A surface built mostly from loops, with acidic side chains scattered among small hydrophobic ones, poses an awkward chemical problem. A binder has to cover the nonpolar patches while finding partners for the carboxylates and backbone groups that it takes away from water. Such is the site considered here, on the myeloid/lymphoid or mixed-lineage leukemia protein 3 (MLL3) homolog, and the binder is an antibody Fv. Every structure described is computed, and the effect of each change is inferred from how favorable the modelled interface appears, with nothing measured.

Target sequence: GSSGSSGANCAVCDSPGDLLDQFFCTTCGQHYHGMCLDIAVTPLKRAGWQCPECKVCQNCKQSGEDSKMLVCDTCDKGYHTFCLQPVMKSVPTNGWKCKNCRICISGPSSG

Starting design: VH: EVQLVESGGGLVKPGGSLKLSCAASGFDISNYGMSWVRQSPEKRLEWVATIKKVRGKTYYPDSVKGRFTISRDNAKNTLYLQMSSLRSDDTAIYYCTRDGLVTNRFAYWGQGTILTVSS VL: DIVVTQSPKFMSTSAGDRVSITCKARQDIRKFLNWYQQKPGQSPKLLIYRASNRHTGVPDRFTGSGSGTDFTLTISSVQSEDVADYFCQQSKKYPLTFGAGTKLELK

Backbone model:
Amino acid sequence: GSSGSSGANCAVCDSPGDLLDQFFCTTCGQHYHGMCLDIAVTPLKRAGWQCPECKVCQNCKQSGEDSKMLVCDTCDKGYHTFCLQPVMKSVPTNGWKCKNCRICISGPSSG
Amino acid sequence: EVQLVESGGGLVKPGGSLKLSCAASGFDISNYGMSWVRQSPEKRLEWVATIKKVRGKTYYPDSVKGRFTISRDNAKNTLYLQMSSLRSDDTAIYYCTRDGLVTNRFAYWGQGTILTVSS
Amino acid sequence: DIVVTQSPKFMSTSAGDRVSITCKARQDIRKFLNWYQQKPGQSPKLLIYRASNRHTGVPDRFTGSGSGTDFTLTISSVQSEDVADYFCQQSKKYPLTFGAGTKLELK
């Protein structure tokens, strides 16, 4: 077999697959299919994307405490529950959006 | 709070069919990957079906592919497993599971429903 | 299929002891390995995901470690409520597969 892994292979399934369905982690350089992570690929999520192993809280800039890290449904950025204002005591059981993505609902009029 | 309640198990003859249901509450089923996992009388765990939230893509092991179909009804917040051509080695407790924040991990489990395939 | 092999099949220990359960994968699965606990009469519960991350509510005495092909679940001081079956499960590649389980008992 060949030495080393291909740079375009998904870290989950080990194949390049559908390249339009790929994220690239800007921290570790690993590729992931959105389907393999069950994340819908959008341009907003791709920008500066970090994989689950590298994802940091946008408020404190710390990784870790994954069980207390919320991931925004719209942008896929992470936020620790204890870094939110107000502090959340537990992870929501259904979808969640960060305040930046809730702010964007006031886009073009009538909308 | 997240709850998963399976139903529809029972006694079925070999070659028969049965549809299992999993009623979900505390979350919208359309927002998560969902799976069925079975446990044999010998207590061995076997994954048998997954439906992903993205595009509803489904996956099965060869042992059940072509015989089992996972599906969901988002309006009823219910996951299903349609089983056909049942065999004695399909006898098991069938658990409904929901993925956590990272896929392919079975973060929440129901209490299970028992399927017995016997003549 | 990626076979994962657990050992030991059963172990009997004393409260307060440190125990380790191993899971070996036939191929490199990086860190895509999960651990589950199943107490008598209950459904399985997720303990550890991605080799080393504790699921919400799991006590600190449970530690997962390893990568590649060799993985370990360690219980640093066994409590009576830890009597259960423990299963590893690889999540790298379909079909998803479980180890055969390890039964933990107290003397």
């Amino acid at each position: 077999g060949s030495s080393g892994s291909s740079g375009a292979n998904c870290a989950v399934c080990d194949s390049p697959g559908d390249l339009l369905d790929q994220f690239f982690c800007t921290t570790c350089g690993q590729h992931y299919h959105g389907m393999c992570l069950d994340i819908a690929v959008t341009p907003l999520k791709r920008a500066g994307w970090q994989c689950p192993e590298c994802k940091v809280c946008q408020n404190c800039k710390q990784s870790g405490e994954d069980s207390k890290m919320l991931v925004c449904d719209t942008c896929d950025k992470g936020y620790h529950t204890f870094c939110l204002q107000p502090v959340m005591k537990s992870v929501p059981t259904n979808g969640w959006k960060c305040k930046n993505c809730r702010i964007c609902i006031s886009g073009p009029s009538s909308g | 709070e997240v709850q998963l309640v399976e139903s529809g198990g029972g006694l079925v003859k070999p070659g028969g069919s049965l549809k299992l249901s999993c009623a979900a509450s505390g979350f919208d089923i359309s927002n998560y990957g969902m799976s069925w996992v079975r446990q044999s009388p010998e207590k061995r765990l076997e994954w048998v079906a997954t439906i992903k939230k993205v595009r509803g893509k489904t996956y099965y092991p060869d042992s059940v592919k072509g015989r089992f179909t996972i599906s969901r009804d988002n309006a009823k917040n219910t996951l299903y497993l349609q089983m056909s051509s049942l065999r004695s080695d399909d006898t098991a407790i069938y658990y409904c599971t929901r993925d956590g924040l990272v896929t392919n991990r079975f973060a929440y489990w129901g209490q299970g429903t028992i399927l017995t395939v016997s003549s | 299929d990626i076979v994962v092999t657990q050992s030991p099949k059963f172990m009997s220990t004393s409260a307060g002891d440190r125990v380790s359960i191993t899971c070996k994968a036939r191929q490199d699965i990086r860190k895509f390995l999960n651990w589950y606990q199943q107490k008598p009469g209950q459904s399985p519960k997720l303990l550890i995901y991605r080799a080393s991350n504790r699921h919400t509510g799991v006590p600190d005495r449970f530690t997962g470690s390893g990568s590649g092909t060799d993985f370990t679940l360690t219980i640093s001081s066994v409590q009576s409520e830890d009597v259960a079956d423990y299963f590893c499960q690889q999540s790298k590649k379909y079909p998803l597969t479980f180890g055969a389980g390890t039964k933990l008992e107290l003397k």

Numbering is sequential along each chain. Binder residues carry the prefix VH or VL, and residues without one belong to the target. At the outset, CDR-H1 lies against the Thr93–Asn94 loop, and CDR-H2 covers the stretch from Met35 to Ala40, which begins with a short helix. CDR-L1 and CDR-L3 meet the loop from Ala11 to Asp14, while CDR-L2 reaches Pro52, Asp66 and Ser67. Each step modifies the best design so far, called the incumbent, and is judged against it.

The first step combines VH V54W with VL Y49Q, and predicted binding is weaker. In CDR-H2, VH Val54 nestles against Met35, Asp38, Ile39 and Ala40, and its backbone hydrogen-bonds to Asp38. The framework residue VL Tyr49 only grazes Asp66 and Ser67. An indole may be too large for the space that valine fills, but the variant cannot be placed reliably on the target, and either change could be responsible. The starting design remains the incumbent.

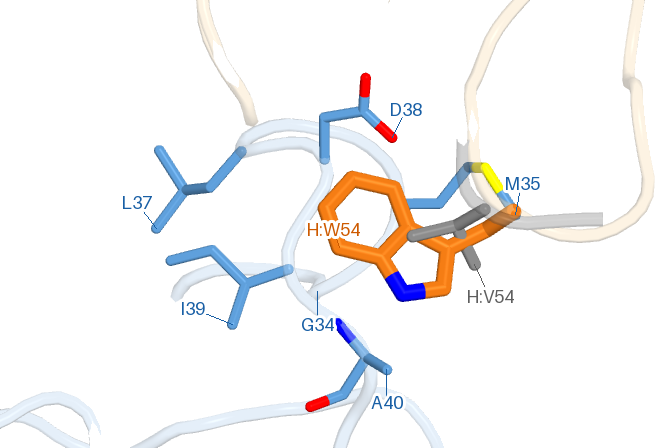
VH V54W beside target Met35, Asp38, Ile39 and Ala40, with the variant laid onto the earlier pose; in the close-ups, old side chains are gray, new ones orange and target residues blue. These views use one predicted model apiece and draw its polar contacts as dashes; the text follows the consensus of the predictions, so the two can differ.

VL R30P, in CDR-L1, is predicted to weaken binding greatly and is discarded. VL Arg30 rests on Ala11 and hydrogen-bonds to Gln30, whereas the proline variant has no dependable bound position. Proline lacks both the reach and the hydrogen-bond donors of arginine, and it may also distort the loop.

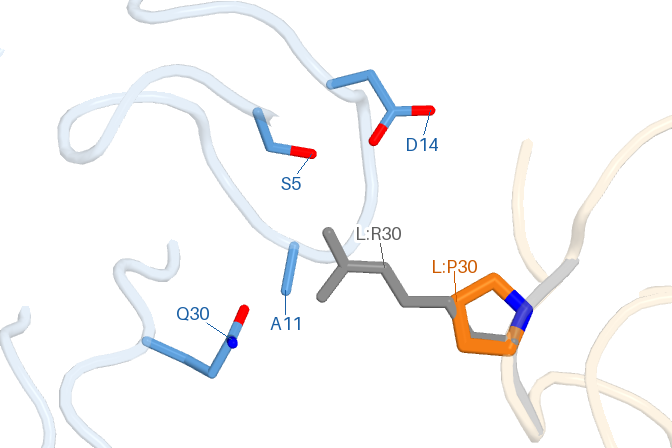
VL R30P near target Ala11, Asp14 and Gln30, with the variant superimposed on the earlier pose.

With VH G33D, V54L and R55H together, predicted affinity decreases sharply. VH Gly33, in CDR-H1, lies at the edge of Asp38, so an aspartate there would bring two negative charges close together. The other changes reshape VH Val54 and VH Arg55, both of which lean on Met35. The modelled complex is too uncertain to separate these effects, and none of the changes is kept.

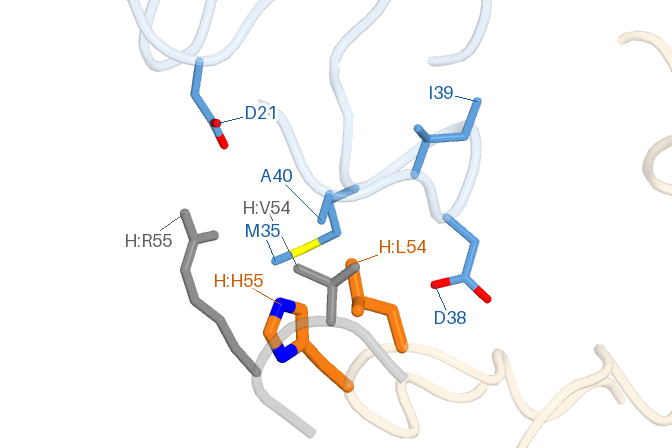
VH V54L and R55H with target Met35, Asp38, Ile39 and Ala40.

Pairing VH G26R with VL Y49D is predicted to be very harmful, and the incumbent stands. VH Gly26 hydrogen-bonds to Thr93 through its backbone, perhaps in a conformation that arginine adopts less readily. At VL position 49, the new carboxylate would sit near that of Asp66. Both explanations are plausible, but there is no trustworthy bound structure against which to check them.

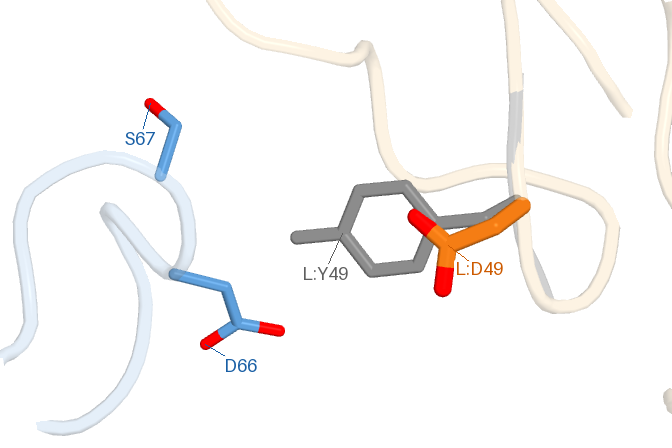
VL Y49D near target Asp66 and Ser67, with the variant laid onto the earlier pose.

The next step is VL K92R alone, for which predicted binding is weaker. VL Lys92, in CDR-L3, hydrogen-bonds to the backbone of Ala11 and Val12 and forms a salt bridge with Asp14. Arginine could in principle do the same, yet this variant finds no well-defined placement and is set aside. The contacts do not explain the loss.

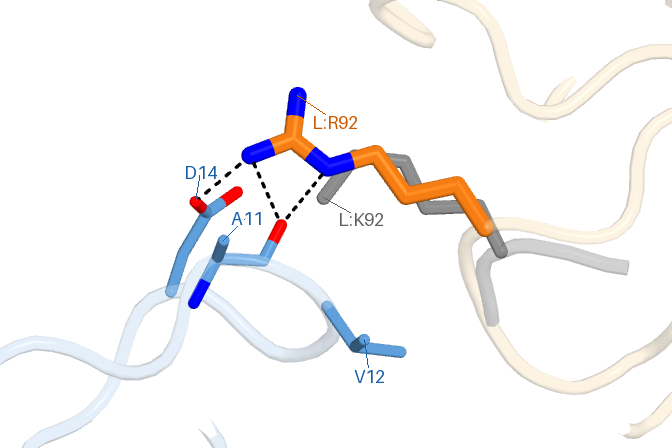
VL K92R with target Ala11, Val12 and Asp14.

When VH K52L and V102G accompany VL K92R, predicted affinity increases, and this design becomes the incumbent. In CDR-H2, VH Leu52 gives up the lysine's hydrogen bond to the Met35 backbone but stays against Met35 and Asp38. VH position 102, in CDR-H3, has no persistent contact before or after. VL Arg92 preserves the lysine's polar interactions and adds close contact with Val12. Meanwhile, VL Lys93 comes to rest on Cys13 and pairs with Asp14, and VL Asn53 meets Asp66. Since the arginine is unfavorable alone, the gain appears to depend on one or both VH changes, whose contributions cannot be separated.

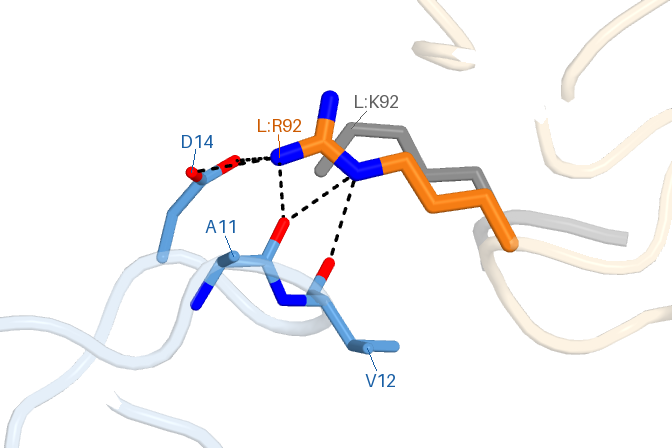
VL K92R, one of the changes in this step, with target Ala11, Val12 and Asp14.

VH V54P is predicted to weaken binding and is not retained. The Fv shifts to a different pose, in which proline touches Asp38 but no longer Met35, Ile39 or Ala40. The backbone hydrogen bond to Asp38 also disappears, as expected of a residue without an amide hydrogen. This suggests that valine contributes through both its main chain and its compact hydrophobic side chain.

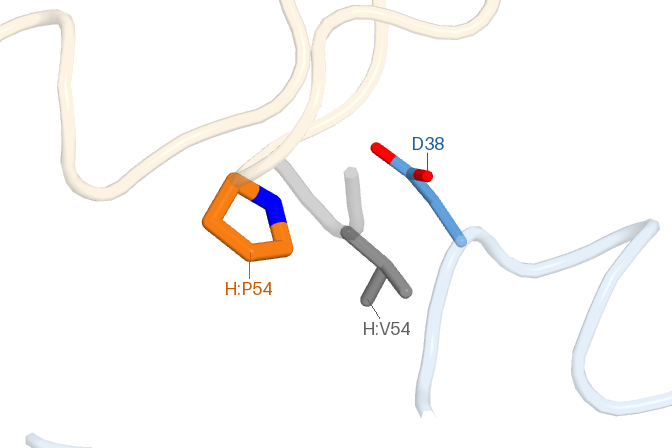
VH V54P beside target Asp38, with the old binder laid onto the new pose.

For VL F32V, in CDR-L1, predicted affinity decreases. The ring of VL Phe32 lies against Val12, whereas the shorter valine leaves that residue and merely brushes Glu53. VL Lys31 and VL Arg50 also lose their interactions with Glu53, and VH Arg98 loses its hydrogen bond to the Thr93 backbone. The ring therefore seems to help seat the Fv as a whole, and it stays.

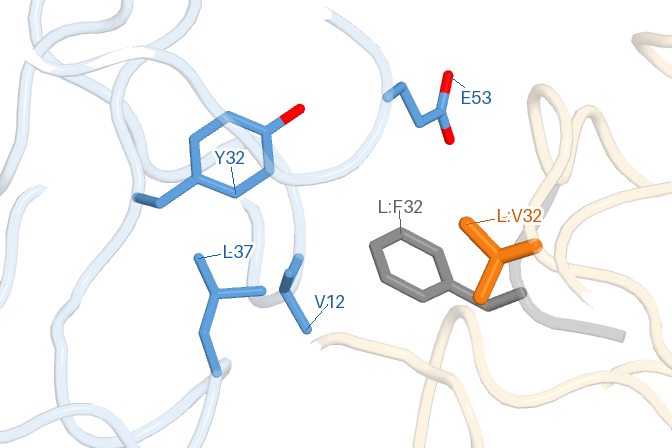
VL F32V among target Val12, Tyr32, Leu37 and Glu53.

The combination of VH G33L, VH G102H and VL Y49L gives much weaker predicted binding and is dropped. It puts sizeable side chains on two glycines, of which VH Gly33 borders Asp38 and VH Gly102 has no regular partner. It also removes the tyrosine's hydroxyl from the vicinity of Asp66 and Ser67. Crowding is a reasonable suspicion, although no credible complex emerges to show where it might occur.

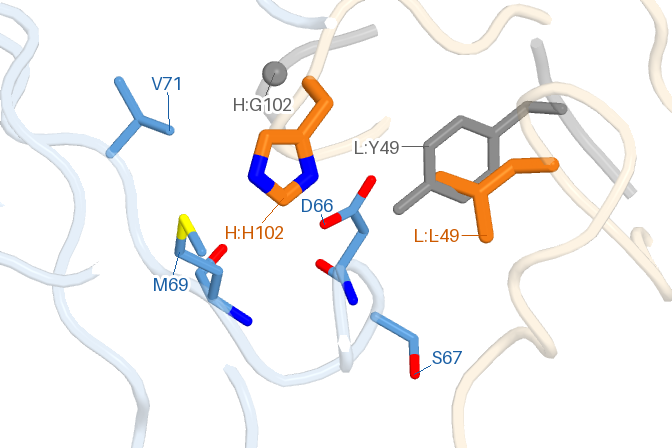
VH G102H and VL Y49L with target Asp66, Ser67, Met69 and Val71.

VH L52S together with VH L101I is predicted to be harmful, leaving the incumbent in place. Serine keeps only a glancing contact with Met35 and Asp38, where leucine fits closely. In CDR-H3, VH Leu101 skirts Val91 and Pro92, and the isoleucine settles against Asn94 instead. The new contact may fail to repay the lost cover over Met35 and Asp38, but neither change is tested alone.

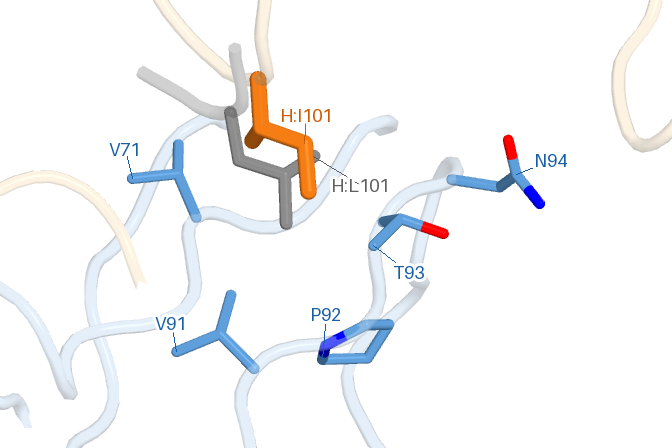
VH L101I with target Val71, Val91, Pro92, Thr93 and Asn94.

VL R30I lowers predicted affinity steeply and is rejected. In the incumbent, VL Arg30 lies along Ala11 and hydrogen-bonds to both its backbone and Gln30. With isoleucine, the binding mode becomes uncertain. Taken with the proline result, this suggests that a nonpolar side chain cannot replace a long hydrogen-bond donor here.

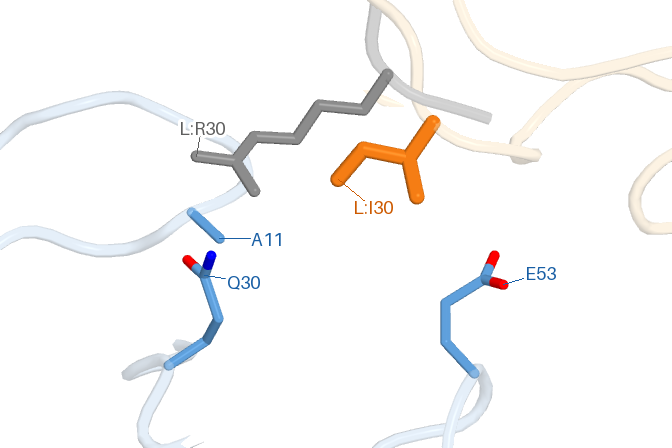
VL R30I with target Ala11, Gln30 and Glu53.

Introducing VH K57A and VH D99N is predicted to strengthen binding, and both are carried forward. In CDR-H2, alanine retains little of the contact that VH Lys57 makes with Met35, and VH Arg55 also withdraws from that residue. In CDR-H3, VH Asp99 sits close to the like charge of Asp38, whereas the neutral asparagine has no lasting contact with the target. Relief of repulsion is the natural reading, since the improvement comes despite lost contacts, although the alanine may contribute as well.

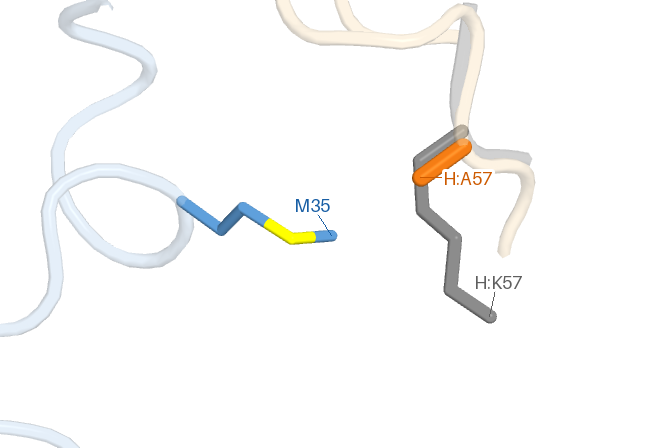
VH K57A beside target Met35.

With VL R30K, predicted binding is weaker, so arginine is kept. Lysine maintains the contact and backbone hydrogen bond with Ala11, but exchanges the hydrogen bond to Gln30 for a salt bridge with Asp14. Farther away, VL Arg50 and VL Asn53 disengage from Asp66, and VH Tyr32 loses its close fit with Asn94. The penalty is milder than for proline or isoleucine, which suggests that a long cation does part of the job and that the guanidinium's link to Gln30 matters too.

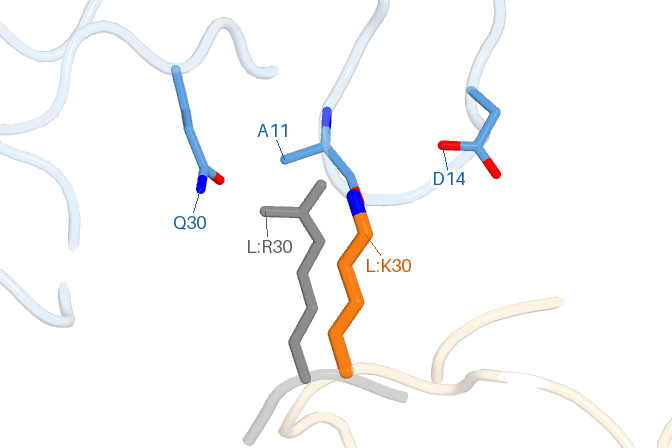
VL R30K with target Ala11, Asp14 and Gln30.

VL Y49P and VL R92D, made together, are predicted to weaken binding severely and are not adopted. By this stage VL Tyr49 hydrogen-bonds to the backbone of Asp66 and Ser67, which proline cannot do. Aspartate at VL position 92 would face Asp14 with the same charge and offer no side-chain donor to the backbone of Ala11 and Val12. Either could account for the absence of a reliable complex.

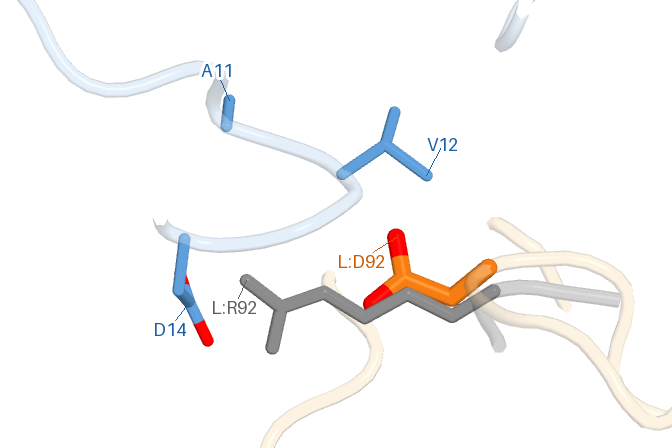
VL R92D with target Ala11, Val12 and Asp14.

For VH F27N, VH L52M and VL R50L in combination, predicted affinity decreases, and the incumbent is unchanged. In CDR-H1, VH Phe27 lies against Asn94, while its replacement only skims Thr93, and VH Tyr32 also loses its fit with Asn94. VH Met52 touches Asp38 but no longer Met35. In CDR-L2, VL Leu50 keeps the arginine's contact with Pro52 but forfeits the salt bridges to Glu53 and Asp66. A new contact between VH Thr103 and Pro52 apparently cannot offset these scattered losses.

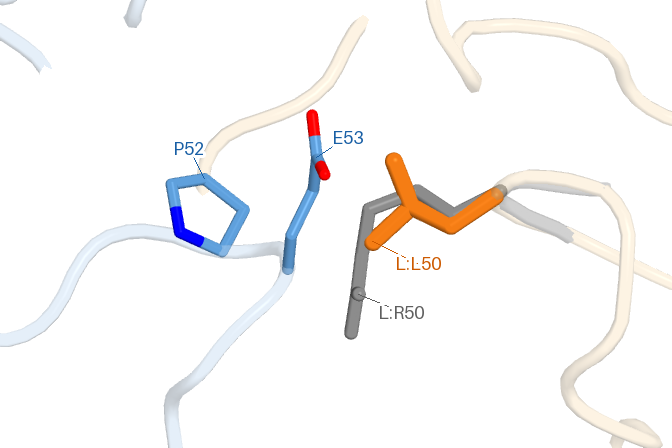
VL R50L with target Pro52 and Glu53, the old binder being laid onto the new pose.

VL R92N with VL K93L is predicted to be highly harmful, and neither is kept. VL Arg92 and VL Lys93 both form salt bridges with Asp14 while lying against Val12 and Cys13, respectively. The variant, whose position on the target is unresolved, has lost both charges. The result is consistent with a need for positive charge in CDR-L3, without showing which residue matters more.

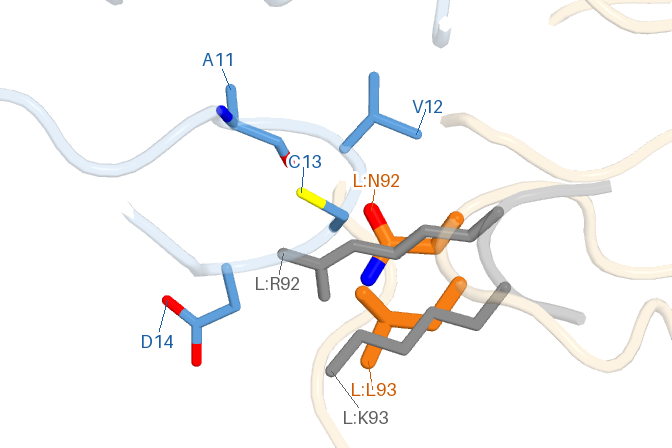
VL R92N and K93L with target Ala11, Val12, Cys13 and Asp14.

VH G33S makes predicted binding much weaker and is discarded. In the incumbent, VH Gly33 hydrogen-bonds to Asp38 through its backbone, and with serine no convincing complex is obtained. That so small an addition is this costly suggests either no room for a side chain or a backbone shape that favors glycine. Both readings fit the earlier variants containing aspartate or leucine here.

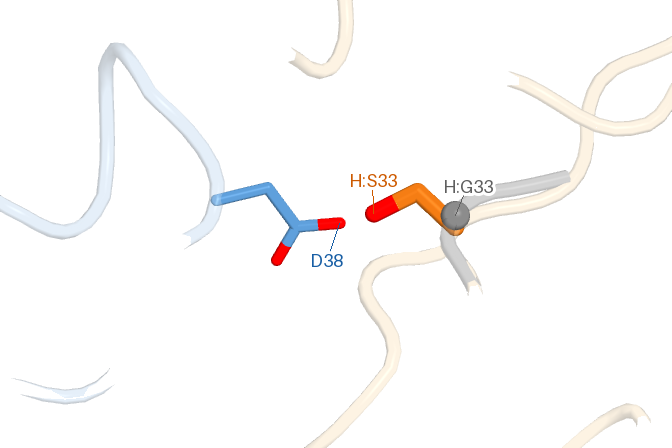
VH G33S beside target Asp38, with the variant laid onto the earlier pose.

VL I29V, in CDR-L1, is predicted to be helpful and joins the incumbent. Neither isoleucine nor valine makes sustained contact with the target, so the contacts offer no explanation. A slightly smaller side chain might adjust the loop that presents VL Arg30 and VL Phe32, but this is conjecture.

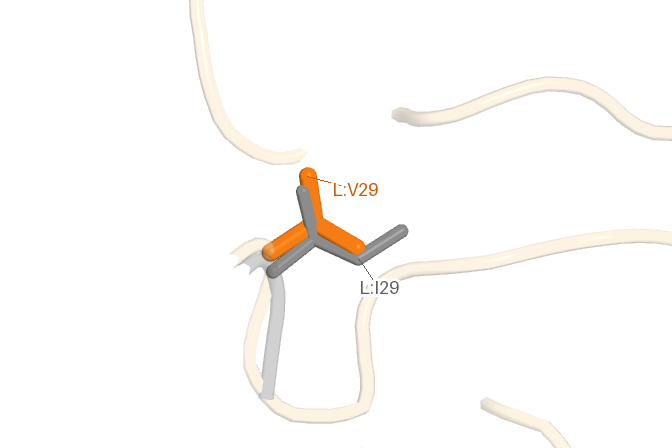
VL I29V, with no target residue near enough to be drawn.

This incumbent is the best design overall. It carries VH K52L, K57A, D99N and V102G with VL I29V and K92R. Its interface is modelled with confidence, and its predicted binding is far stronger than that of the starting design.

Final design: VH: EVQLVESGGGLVKPGGSLKLSCAASGFDISNYGMSWVRQSPEKRLEWVATILKVRGATYYPDSVKGRFTISRDNAKNTLYLQMSSLRSDDTAIYYCTRNGLGTNRFAYWGQGTILTVSS VL: DIVVTQSPKFMSTSAGDRVSITCKARQDVRKFLNWYQQKPGQSPKLLIYRASNRHTGVPDRFTGSGSGTDFTLTISSVQSEDVADYFCQQSRKYPLTFGAGTKLELK

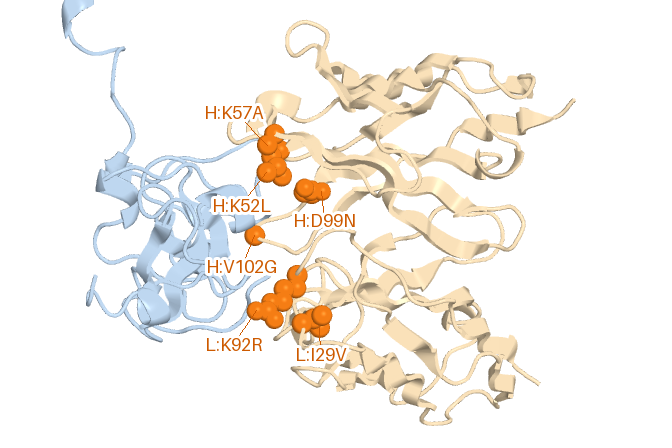
The whole final complex, with the target pale blue, the binder pale orange and the side chains that differ from the start shown as orange spheres.

The predictions favor a binder that meets this target's acidic loops with long, basic VL side chains. These are arginine at VL 30 for Ala11 and Gln30, arginine and lysine at VL 92 and 93 for the Ala11–Asp14 loop, and arginine at VL 50 for Glu53 and Asp66. Aromatic rings support them, with VL Phe32 on Val12 and VL Tyr49 beside Asp66 and Ser67. Around Asp38, the preference is for backbone hydrogen bonds and a close fit, supplied by VH Gly33, VH Val54 and VH Leu52, with a neutral residue at VH 99. CDR-H1 holds Thr93 and Asn94 through hydrogen bonds and the rings of VH Phe27 and VH Tyr32. The clearest things to avoid are a side chain at VH 33, proline at VH 54, a small aliphatic residue at VL 32 and replacement of VL Arg30. On the less direct evidence of combined changes, the predictions also disfavor removing the positive charges at VL 50, 92 and 93, or placing a carboxylate near Asp14, Asp38 or Asp66.